Scientist: A proline at the end of a strand marks this site, with both helices of a 71-residue minibinder gathered around it. The target is an SseB protein N-terminal domain-containing protein from Janthinobacterium.

Target sequence: MTATPVLTPLKSAFQQSRAENNIELILPELLAAQLHVVIGGQSEQIDLFLVPSPNPERRCVTVAEDPAFLAGIAFPNIPVTGAQLLASIPAEIEVVILHGDGANYLTREQLAWFRRMLAPAA

Starting binder: SSERERKRARVEEAQRELERAMVRKYERLAREGLGAPDVKSLIQRFINAVAVAEERLDAEPLEALIRELRA

In silico complex, binder last:
Amino acid sequence: MTATPVLTPLKSAFQQSRAENNIELILPELLAAQLHVVIGGQSEQIDLFLVPSPNPERRCVTVAEDPAFLAGIAFPNIPVTGAQLLASIPAEIEVVILHGDGANYLTREQLAWFRRMLAPAA
Amino acid sequence: SSERERKRARVEEAQRELERAMVRKYERLAREGLGAPDVKSLIQRFINAVAVAEERLDAEPLEALIRELRA
Repeated sequence: MTATPVLTPLKSAFQQSRAENNIELILPELLAAQLHVVIGGQSEQIDLFLVPSPNPERRCVTVAEDPAFLAGIAFPNIPVTGAQLLASIPAEIEVVILHGDGANYLTREQLAWFRRMLAPAA
Repeated sequence: SSERERKRARVEEAQRELERAMVRKYERLAREGLGAPDVKSLIQRFINAVAVAEERLDAEPLEALIRELRA
């Protein structure tokens, strides 16, 4: 295998989650990650740019840890933390994370579970 | 309504059609076990086709990608 992109803690967490069948491994690294979010405008009013999800009738926001993975895309991007992303995107919106050599995907159900894990105790 | 409004409506319609074509492509990728690079490429191509179509107010970049996905 020739040279591959740098393996970040978040990307490693996705790999480990698949190997161990344990989505919980992703949450800490997601919260800490800086994600560049593709948006649909260049004004001070920010609209997320949405793409179709593998799940029919669902949409994703597109993000990347390194803005270089968004190079050549005409739409702008802004940095947020994963924690900010979880707090700010609508509950029905899914996430696709672009890496140098592929993508990872978080479903609506996984994001809901993450948000529940972060909610204050009632 | 102006020529601009008609062109925008056509771009919006083509984009919805492209989105449906992408969902069908995702289903094929999942069945064949294709890797994450194919998904990244598809997403980048979608975004760029939309960008060009909006810049030009021209549905052709979207329609071209639809034809490719259906091939």

Colleague: That is the target's Pro52. Every swap is in the binder, and the residues it touches are the target's. However plausible they seem, all these structures and binding effects are computed, not measured.

Scientist: We begin with methionine 22 to leucine and alanine 36 to serine. Met22, in the first helix, rests on Pro52, and Ala36, in the second, lies against Gly102 and Ala103. What happens?

Colleague: Predicted affinity falls. Leu22 still meets Pro52, but Ser36 only grazes Asp101 and Gly102. Its hydroxyl may fit poorly so near the target's backbone, though either swap could be responsible. The binder's Leu34 gains a backbone hydrogen bond to Ala103, but the start remains the parent sequence.

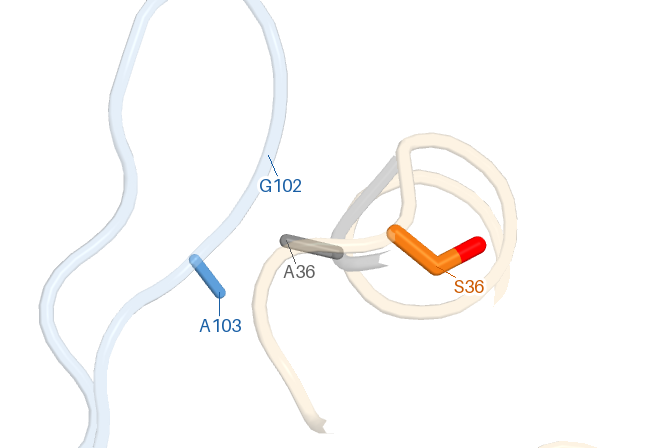
Alanine 36 to serine beside Gly102 and Ala103, with the old side chain gray, the new one orange and target residues blue. Dashes in these pictures mark polar contacts in a single prediction; a bond that most other predictions lack is treated as absent in the text.

Scientist: What about glutamate 19 to proline with lysine 40 to phenylalanine? Glu19 touches Pro52 and forms a salt bridge with Arg59. Lys40 lies along Leu98, His99 and Gly102, hydrogen bonding to the backbone of His99 and Gly100.

Colleague: The modelled interaction gets weaker. Pro19 keeps Pro52 and Phe40 meets Leu98, Gly100 and Gly102, but the salt bridge and hydrogen bonds are gone. Those losses may contribute, as may proline's tendency to disrupt helices.

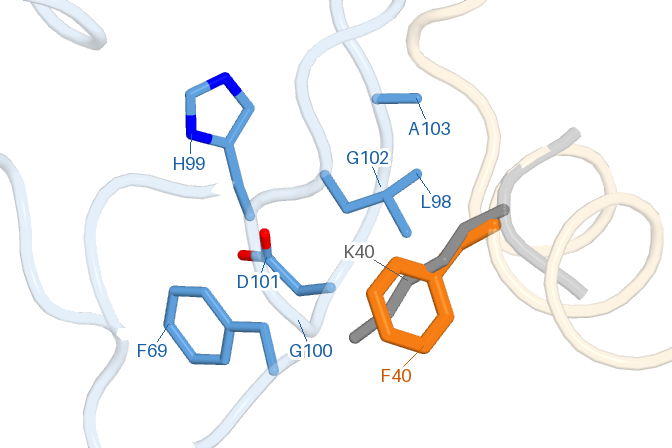
Lysine 40 to phenylalanine near the target stretch from Leu98 to Ala103.

Scientist: Next come proline 37 to arginine and valine 50 to isoleucine, both in the second helix. Pro37 brushes Asp101 and Gly102, while Val50 sits against Phe49 and Phe75.

Colleague: Computed binding stays about level, so the parent sequence stands. Arg37 makes the same faint contacts, with no salt bridge to Asp101. Ile50 keeps Phe49 but loses Phe75, so its extra carbon seems to buy nothing.

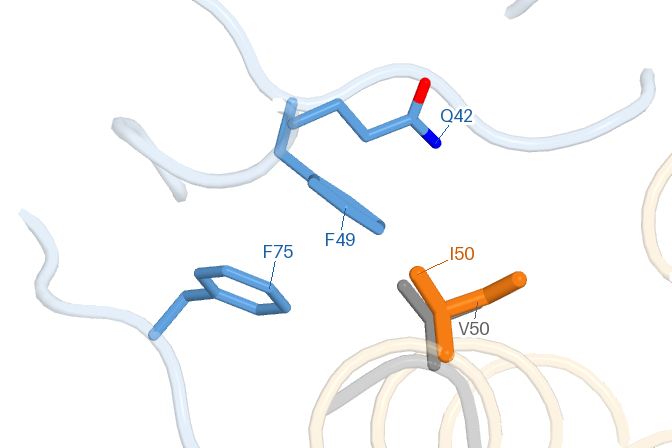
Valine 50 to isoleucine, with the target's Phe49 and Phe75.

Scientist: And lysine 40 to tyrosine with isoleucine 43 to proline? Lys40 bonds to the backbone of His99 and Gly100, and Ile43 rests on Val96 in a target strand.

Colleague: That pair is expected to reduce affinity greatly, and no reliable bound arrangement emerges. Proline lacks the backbone hydrogen a helix needs, so it may distort the second helix, although Tyr40 could also contribute.

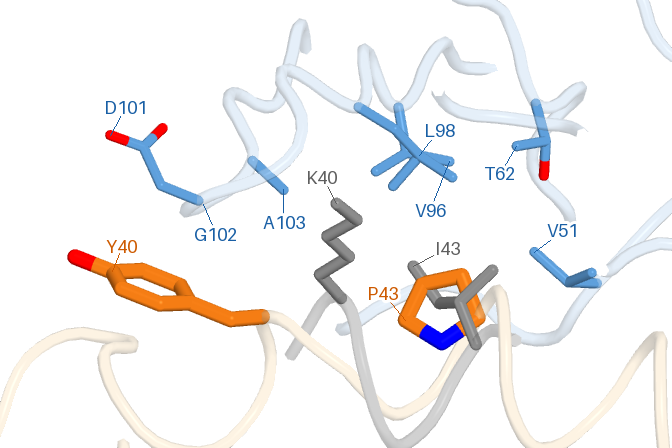
Lysine 40 to tyrosine and isoleucine 43 to proline, near the target's Val96, Leu98 and Gly102.

Scientist: Back in the first helix, take methionine 22 to valine and valine 23 to tryptophan. Met22 touches Pro52, and Val23 touches the loop residue Pro56.

Colleague: Predicted affinity rises sharply, and this becomes the parent sequence. Val22 keeps Pro52. Trp23 spreads across Pro52, Pro56, Glu57, Arg58 and Arg59, and hydrogen bonds to the backbone of Ser53 and Arg58. A broad ring with a hydrogen bond donor suits such a loop, so it probably drives the gain, though the swaps come together. Elsewhere, the binder's Val39 reaches Pro54, its Ile43 reaches Val51, and its Arg16 comes near the like-charged Arg59.

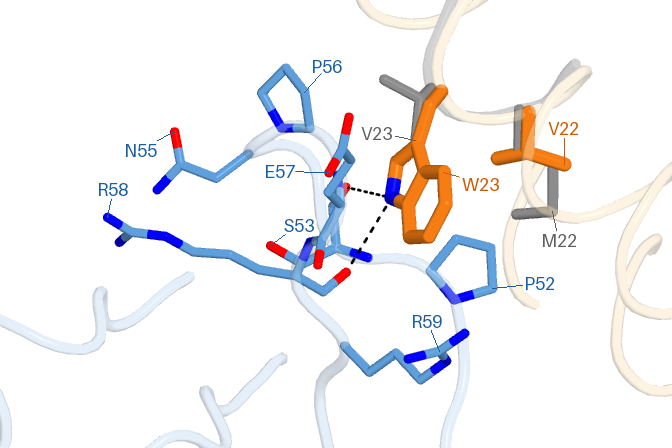
Valine 23 to tryptophan and methionine 22 to valine, along the target stretch from Pro52 to Arg59.

Scientist: How does glutamate 19 to glutamine fare with isoleucine 43 to leucine? Glu19 pairs with Arg59, and Ile43 now touches Val51 and Val96.

Colleague: Computed binding goes far down, with no dependable placement of the binder. Both swaps preserve size, but glutamine drops the charge and leucine moves the branch away from the backbone. Either detail could matter.

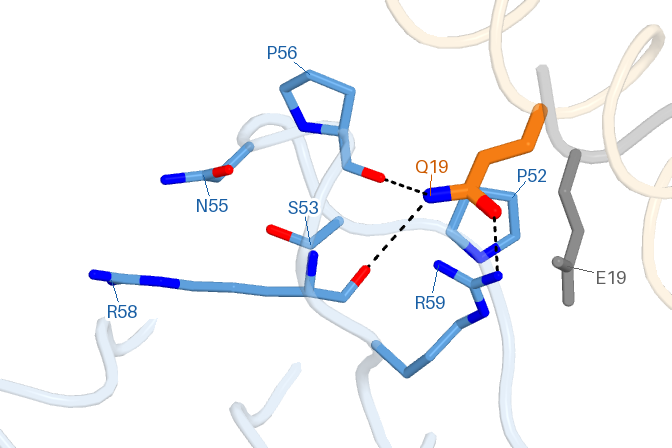
Glutamate 19 to glutamine, with the target's Pro52 and Arg59.

Scientist: Now glutamate 19 to asparagine, isoleucine 43 to asparagine and isoleucine 47 to tryptophan. The first two face Arg59 and the target's valines, while Ile47 nestles among Phe49, Val51, Ile73 and Phe75.

Colleague: The modelled interaction gets much weaker, and the binder's position is uncertain. Plausibly, Asn19 cannot replace the charge, Asn43 is too polar for the valines, and Trp47 is too bulky, but these effects cannot be separated.

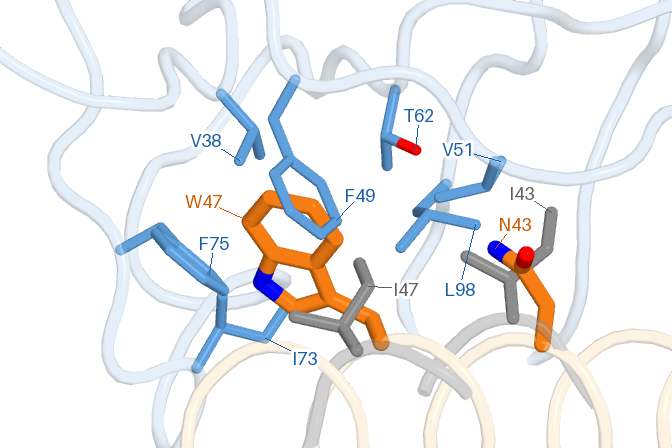
Isoleucine 47 to tryptophan and isoleucine 43 to asparagine, overlaid on the parent's pose near Phe49, Val51, Ile73 and Phe75.

Scientist: Then glutamate 19 to aspartate with isoleucine 47 to phenylalanine, where the old residues meet Arg59 and that same hydrophobic patch?

Colleague: This is predicted to diminish binding substantially. Yet Asp19 retains Pro52 and the salt bridge, and Phe47 keeps the patch while adding Val38 and Thr62. The binder's Val39 loses Pro54, its Ile43 loses Val51, and its Arg16 leaves Arg59. A shorter acid or larger ring may shift the helices, but the contacts at the swapped positions don't explain the drop.

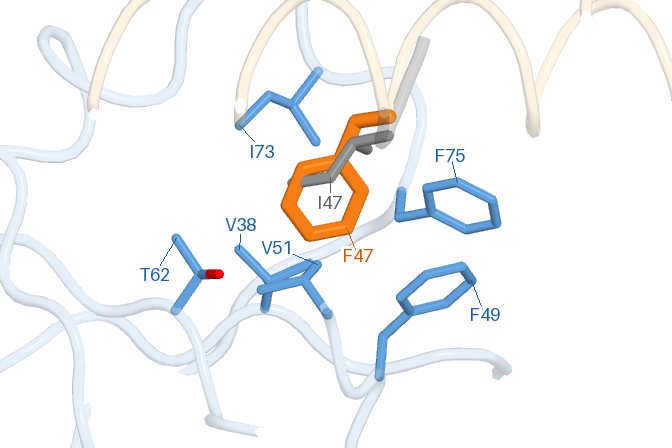
Isoleucine 47 to phenylalanine among the target's Val38, Phe49, Val51, Thr62, Ile73 and Phe75.

Scientist: Consider arginine 16 to glutamate and proline 37 to leucine. Arg16 sits near the positive Arg59, and Pro37 skims Asp101 and Gly102.

Colleague: Predicted affinity is essentially unchanged, and neither swap is kept. Glu16 finds no lasting partner, Leu37 leans on Asp101, and the binder's Tyr26 loses its hydrogen bond to the Pro52 backbone. The repulsion may be mild, or small gains and losses may cancel.

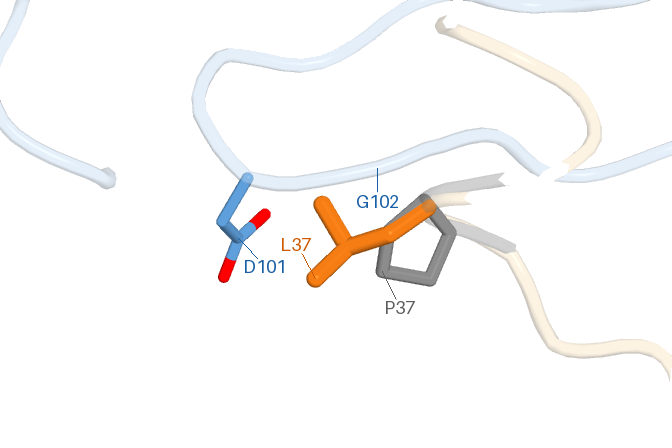
Proline 37 to leucine beside the target's Asp101 and Gly102.

Scientist: The next step combines alanine 36 to glycine, proline 37 to glutamine and lysine 40 to methionine. Ala36 touches Gly102 and Ala103, Pro37 grazes Asp101 and Gly102, and Lys40 touches Leu98 and Gly102 while bonding to His99 and Gly100.

Colleague: Computed binding goes up, and all three enter the parent sequence. Gly36 forms a backbone-to-backbone hydrogen bond with Ala103, and Gln37 bonds to the backbone of Asp101. Met40 gives up lysine's hydrogen bonds but lies along Leu98, Gly100, Asp101 and Gly102. Glycine probably lets the helix approach this glycine-rich loop while flexible methionine follows its surface, though the credit belongs to the set.

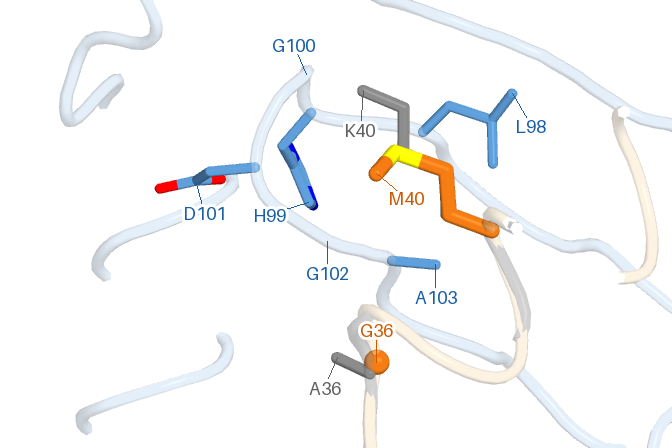
Lysine 40 to methionine and alanine 36 to glycine, beside the target stretch from Leu98 to Ala103.

Scientist: What of glutamate 19 to methionine and glycine 36 to methionine? Glu19 has its salt bridge to Arg59, and Gly36 its bond to Ala103.

Colleague: Predicted affinity falls steeply. Met19 touches Val51, Pro52 and Arg59, and Met36 touches Ala103, but both polar links vanish. The binder's Tyr26 gains contact with Pro52, while its Trp23 loses Arg59 and its Val39 loses Ala103. Greasy contact seems a poor substitute here, and bulk at 36 may hold the loop away.

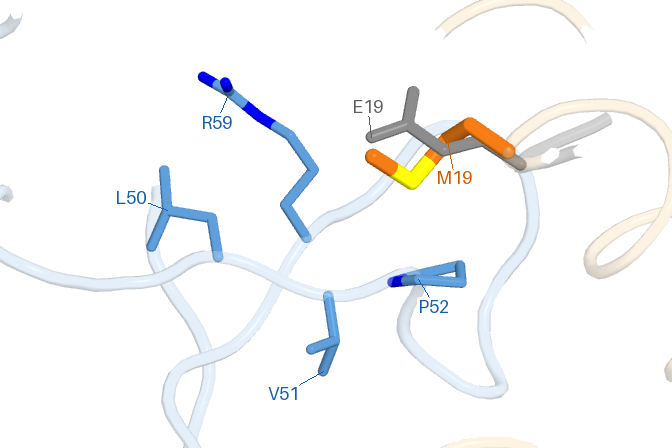
Glutamate 19 to methionine near the target's Val51, Pro52 and Arg59.

Scientist: Suppose glutamate 19 to methionine comes with tryptophan 23 to leucine and methionine 40 to lysine. Glu19 pairs with Arg59, Trp23 covers the Pro56 loop, and Met40 lines Leu98 and the Gly102 loop.

Colleague: The modelled interaction gets far weaker, without a trustworthy pose. Earlier parents tolerate Lys40, so the likelier causes are the lost charge at 19 and the loss of tryptophan's broad, hydrogen-bonding ring.

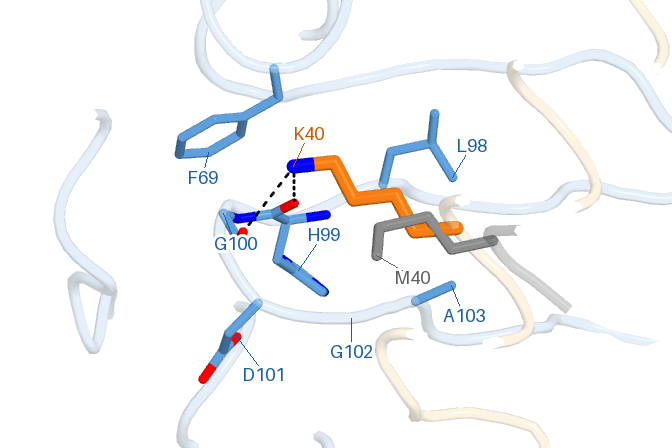
Methionine 40 to lysine, with the target's Leu98, His99, Gly100 and Gly102.

Scientist: How about valine 39 to isoleucine and isoleucine 43 to valine? Val39 touches Pro54 and Ala103, and Ile43 touches Val51, Thr62 and Val96.

Colleague: The pair is expected to enhance affinity and joins the parent sequence. Ile39 keeps its partners and adds Tyr105, while Val43 keeps Thr62 and Val96 but releases Val51. The binder's Leu34 gains Pro54, and its Tyr26 gives up a hydrogen bond to Pro52. Moving one carbon along the helix may match the target's contour better while keeping both side chains branched near the backbone.

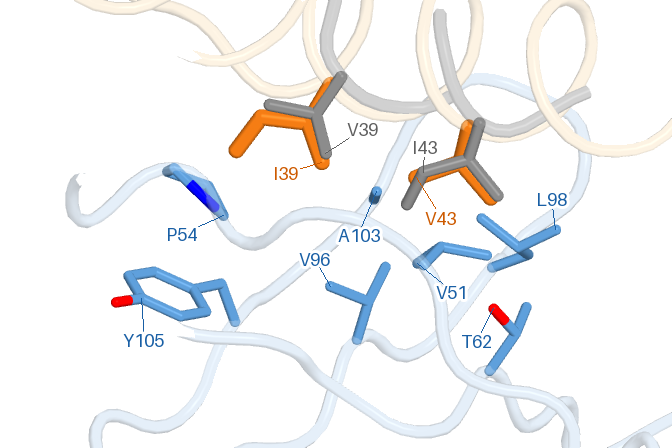
Valine 39 to isoleucine and isoleucine 43 to valine, among the target's Pro54, Thr62, Val96, Ala103 and Tyr105.

Scientist: Next, glutamate 19 to serine and phenylalanine 46 to glutamate. Glu19 meets Pro52 and Arg59, and Phe46 covers Phe49, Val51 and Pro52.

Colleague: Computed binding goes down heavily, and no convincing complex forms in the prediction. Serine cannot make the salt bridge, and Glu46 would put a charge against a nonpolar strand surface, probably a costly place to shed water.

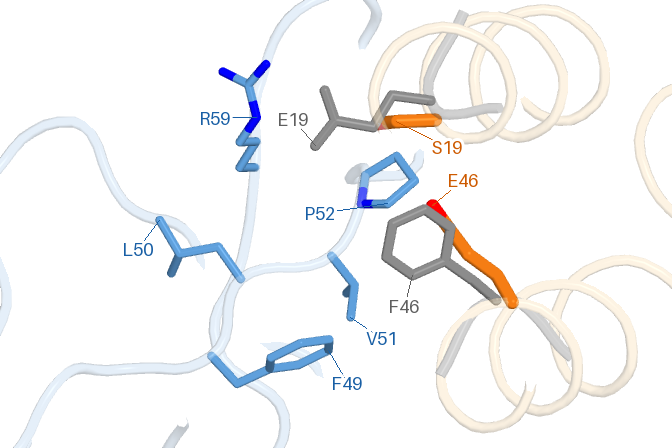
Glutamate 19 to serine and phenylalanine 46 to glutamate, overlaid on the parent's pose near Phe49, Val51, Pro52 and Arg59.

Scientist: And tryptophan 23 to glutamine with isoleucine 39 to arginine? Trp23 spans Pro52 and the Pro56 loop, while Ile39 touches Pro54, Ala103 and Tyr105.

Colleague: Expect these to reduce affinity markedly, with the binding geometry left unresolved. Glutamine can hydrogen bond but lacks the ring's surface, and arginine is probably too long and charged for isoleucine's niche.

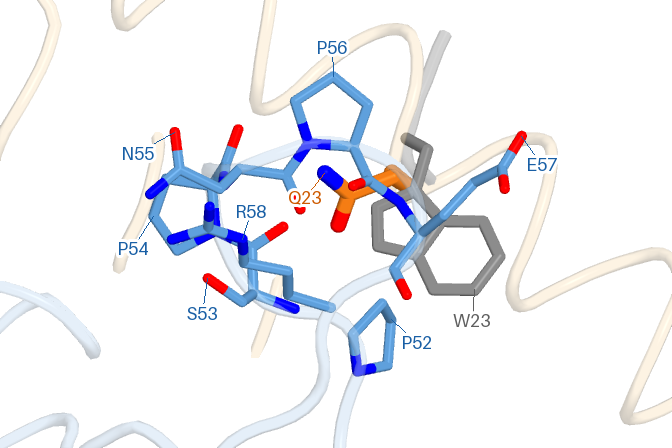
Tryptophan 23 to glutamine, overlaid on the parent's pose along the target stretch from Pro52 to Arg58.

Scientist: Take tyrosine 26 to phenylalanine, glutamine 37 to histidine and phenylalanine 46 to tyrosine. Tyr26 rests on Ser53 and Pro54, Gln37 bonds to Asp101, and Phe46 covers Phe49, Val51 and Pro52.

Colleague: Predicted affinity falls a long way, and the pose is too uncertain to read. Position 37 tolerates several residues in earlier steps, which points tentatively to the aromatics. Tyr46 might bury a hydroxyl without a partner, or the hydroxyl of Tyr26 may be missed.

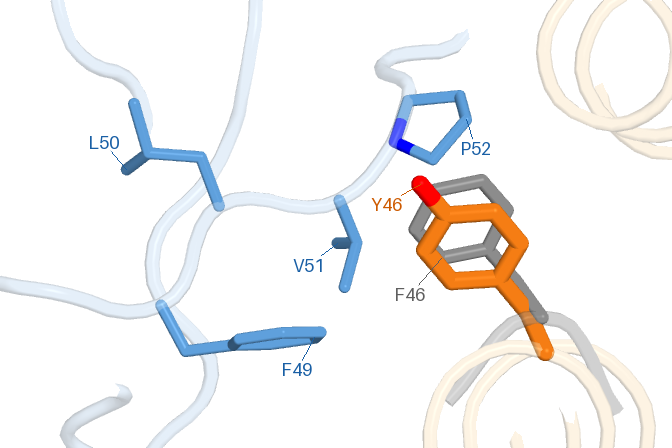
Phenylalanine 46 to tyrosine, with the target's Phe49, Val51 and Pro52.

Scientist: What about glutamate 19 to glutamine, valine 43 to leucine and alanine 51 to serine? Glu19 pairs with Arg59, Val43 touches Thr62 and Val96, and the binder's Ala51 touches Phe75.

Colleague: These are predicted to diminish binding severely, again leaving no credible pose. Gln19 and Leu43 recur together, so lost charge and altered shape remain entangled. Ser51 also brings polarity to an aromatic surface.

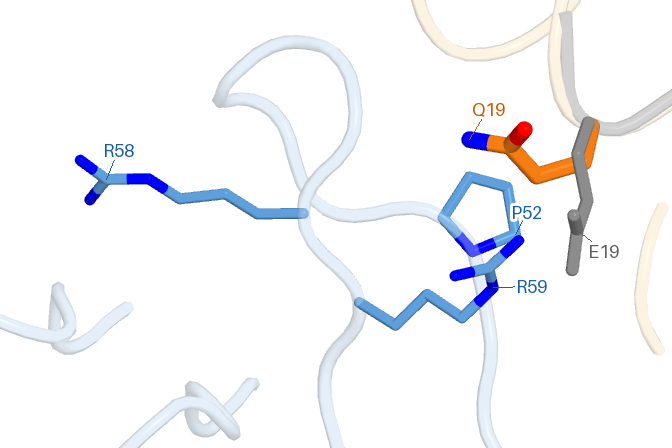
Glutamate 19 to glutamine, overlaid on the parent's pose near Pro52, Arg58 and Arg59.

Scientist: Which design comes out best overall?

Colleague: The one carrying Val22, Trp23, Gly36, Gln37, Ile39, Met40 and Val43. Its modelled interaction is far stronger than the start's, and its interface is predicted with confidence.

Final binder: SSERERKRARVEEAQRELERAVWRKYERLAREGLGGQDIMSLVQRFINAVAVAEERLDAEPLEALIRELRA

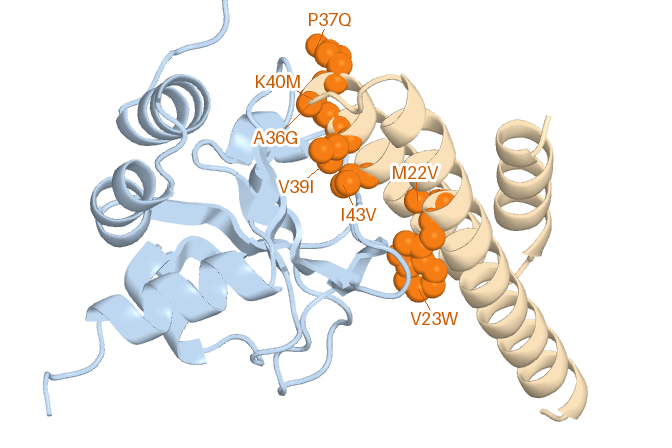
The final complex, with the target pale blue, the binder pale orange and the side chains that differ from the start as orange spheres.

Scientist: So what does this target want from a binder?

Colleague: On the first helix, the predictions favor tryptophan at 23 across the target's Pro56 loop, tyrosine at 26 against Pro54, and glutamate at 19 facing Arg59. Every replacement of Glu19 accompanies weaker computed binding, though always alongside other swaps.

On the second helix, they favor glycine at 36, glutamine at 37 and methionine at 40 against the target's Gly102 loop. The hydrophobic center favors close-fitting shapes: isoleucine at 39 and 47, valine at 43 and phenylalanine at 46, with the binder's Val50 and Ala51 against the target's Phe75. Binder positions 16, 37 and 50 appear to allow some variety.

Since every step combines swaps, the cautions are inferences: avoid proline within the helices, bulk at 36 or 47, smaller residues at 23, leucine at 43, and polar or charged groups in the hydrophobic center.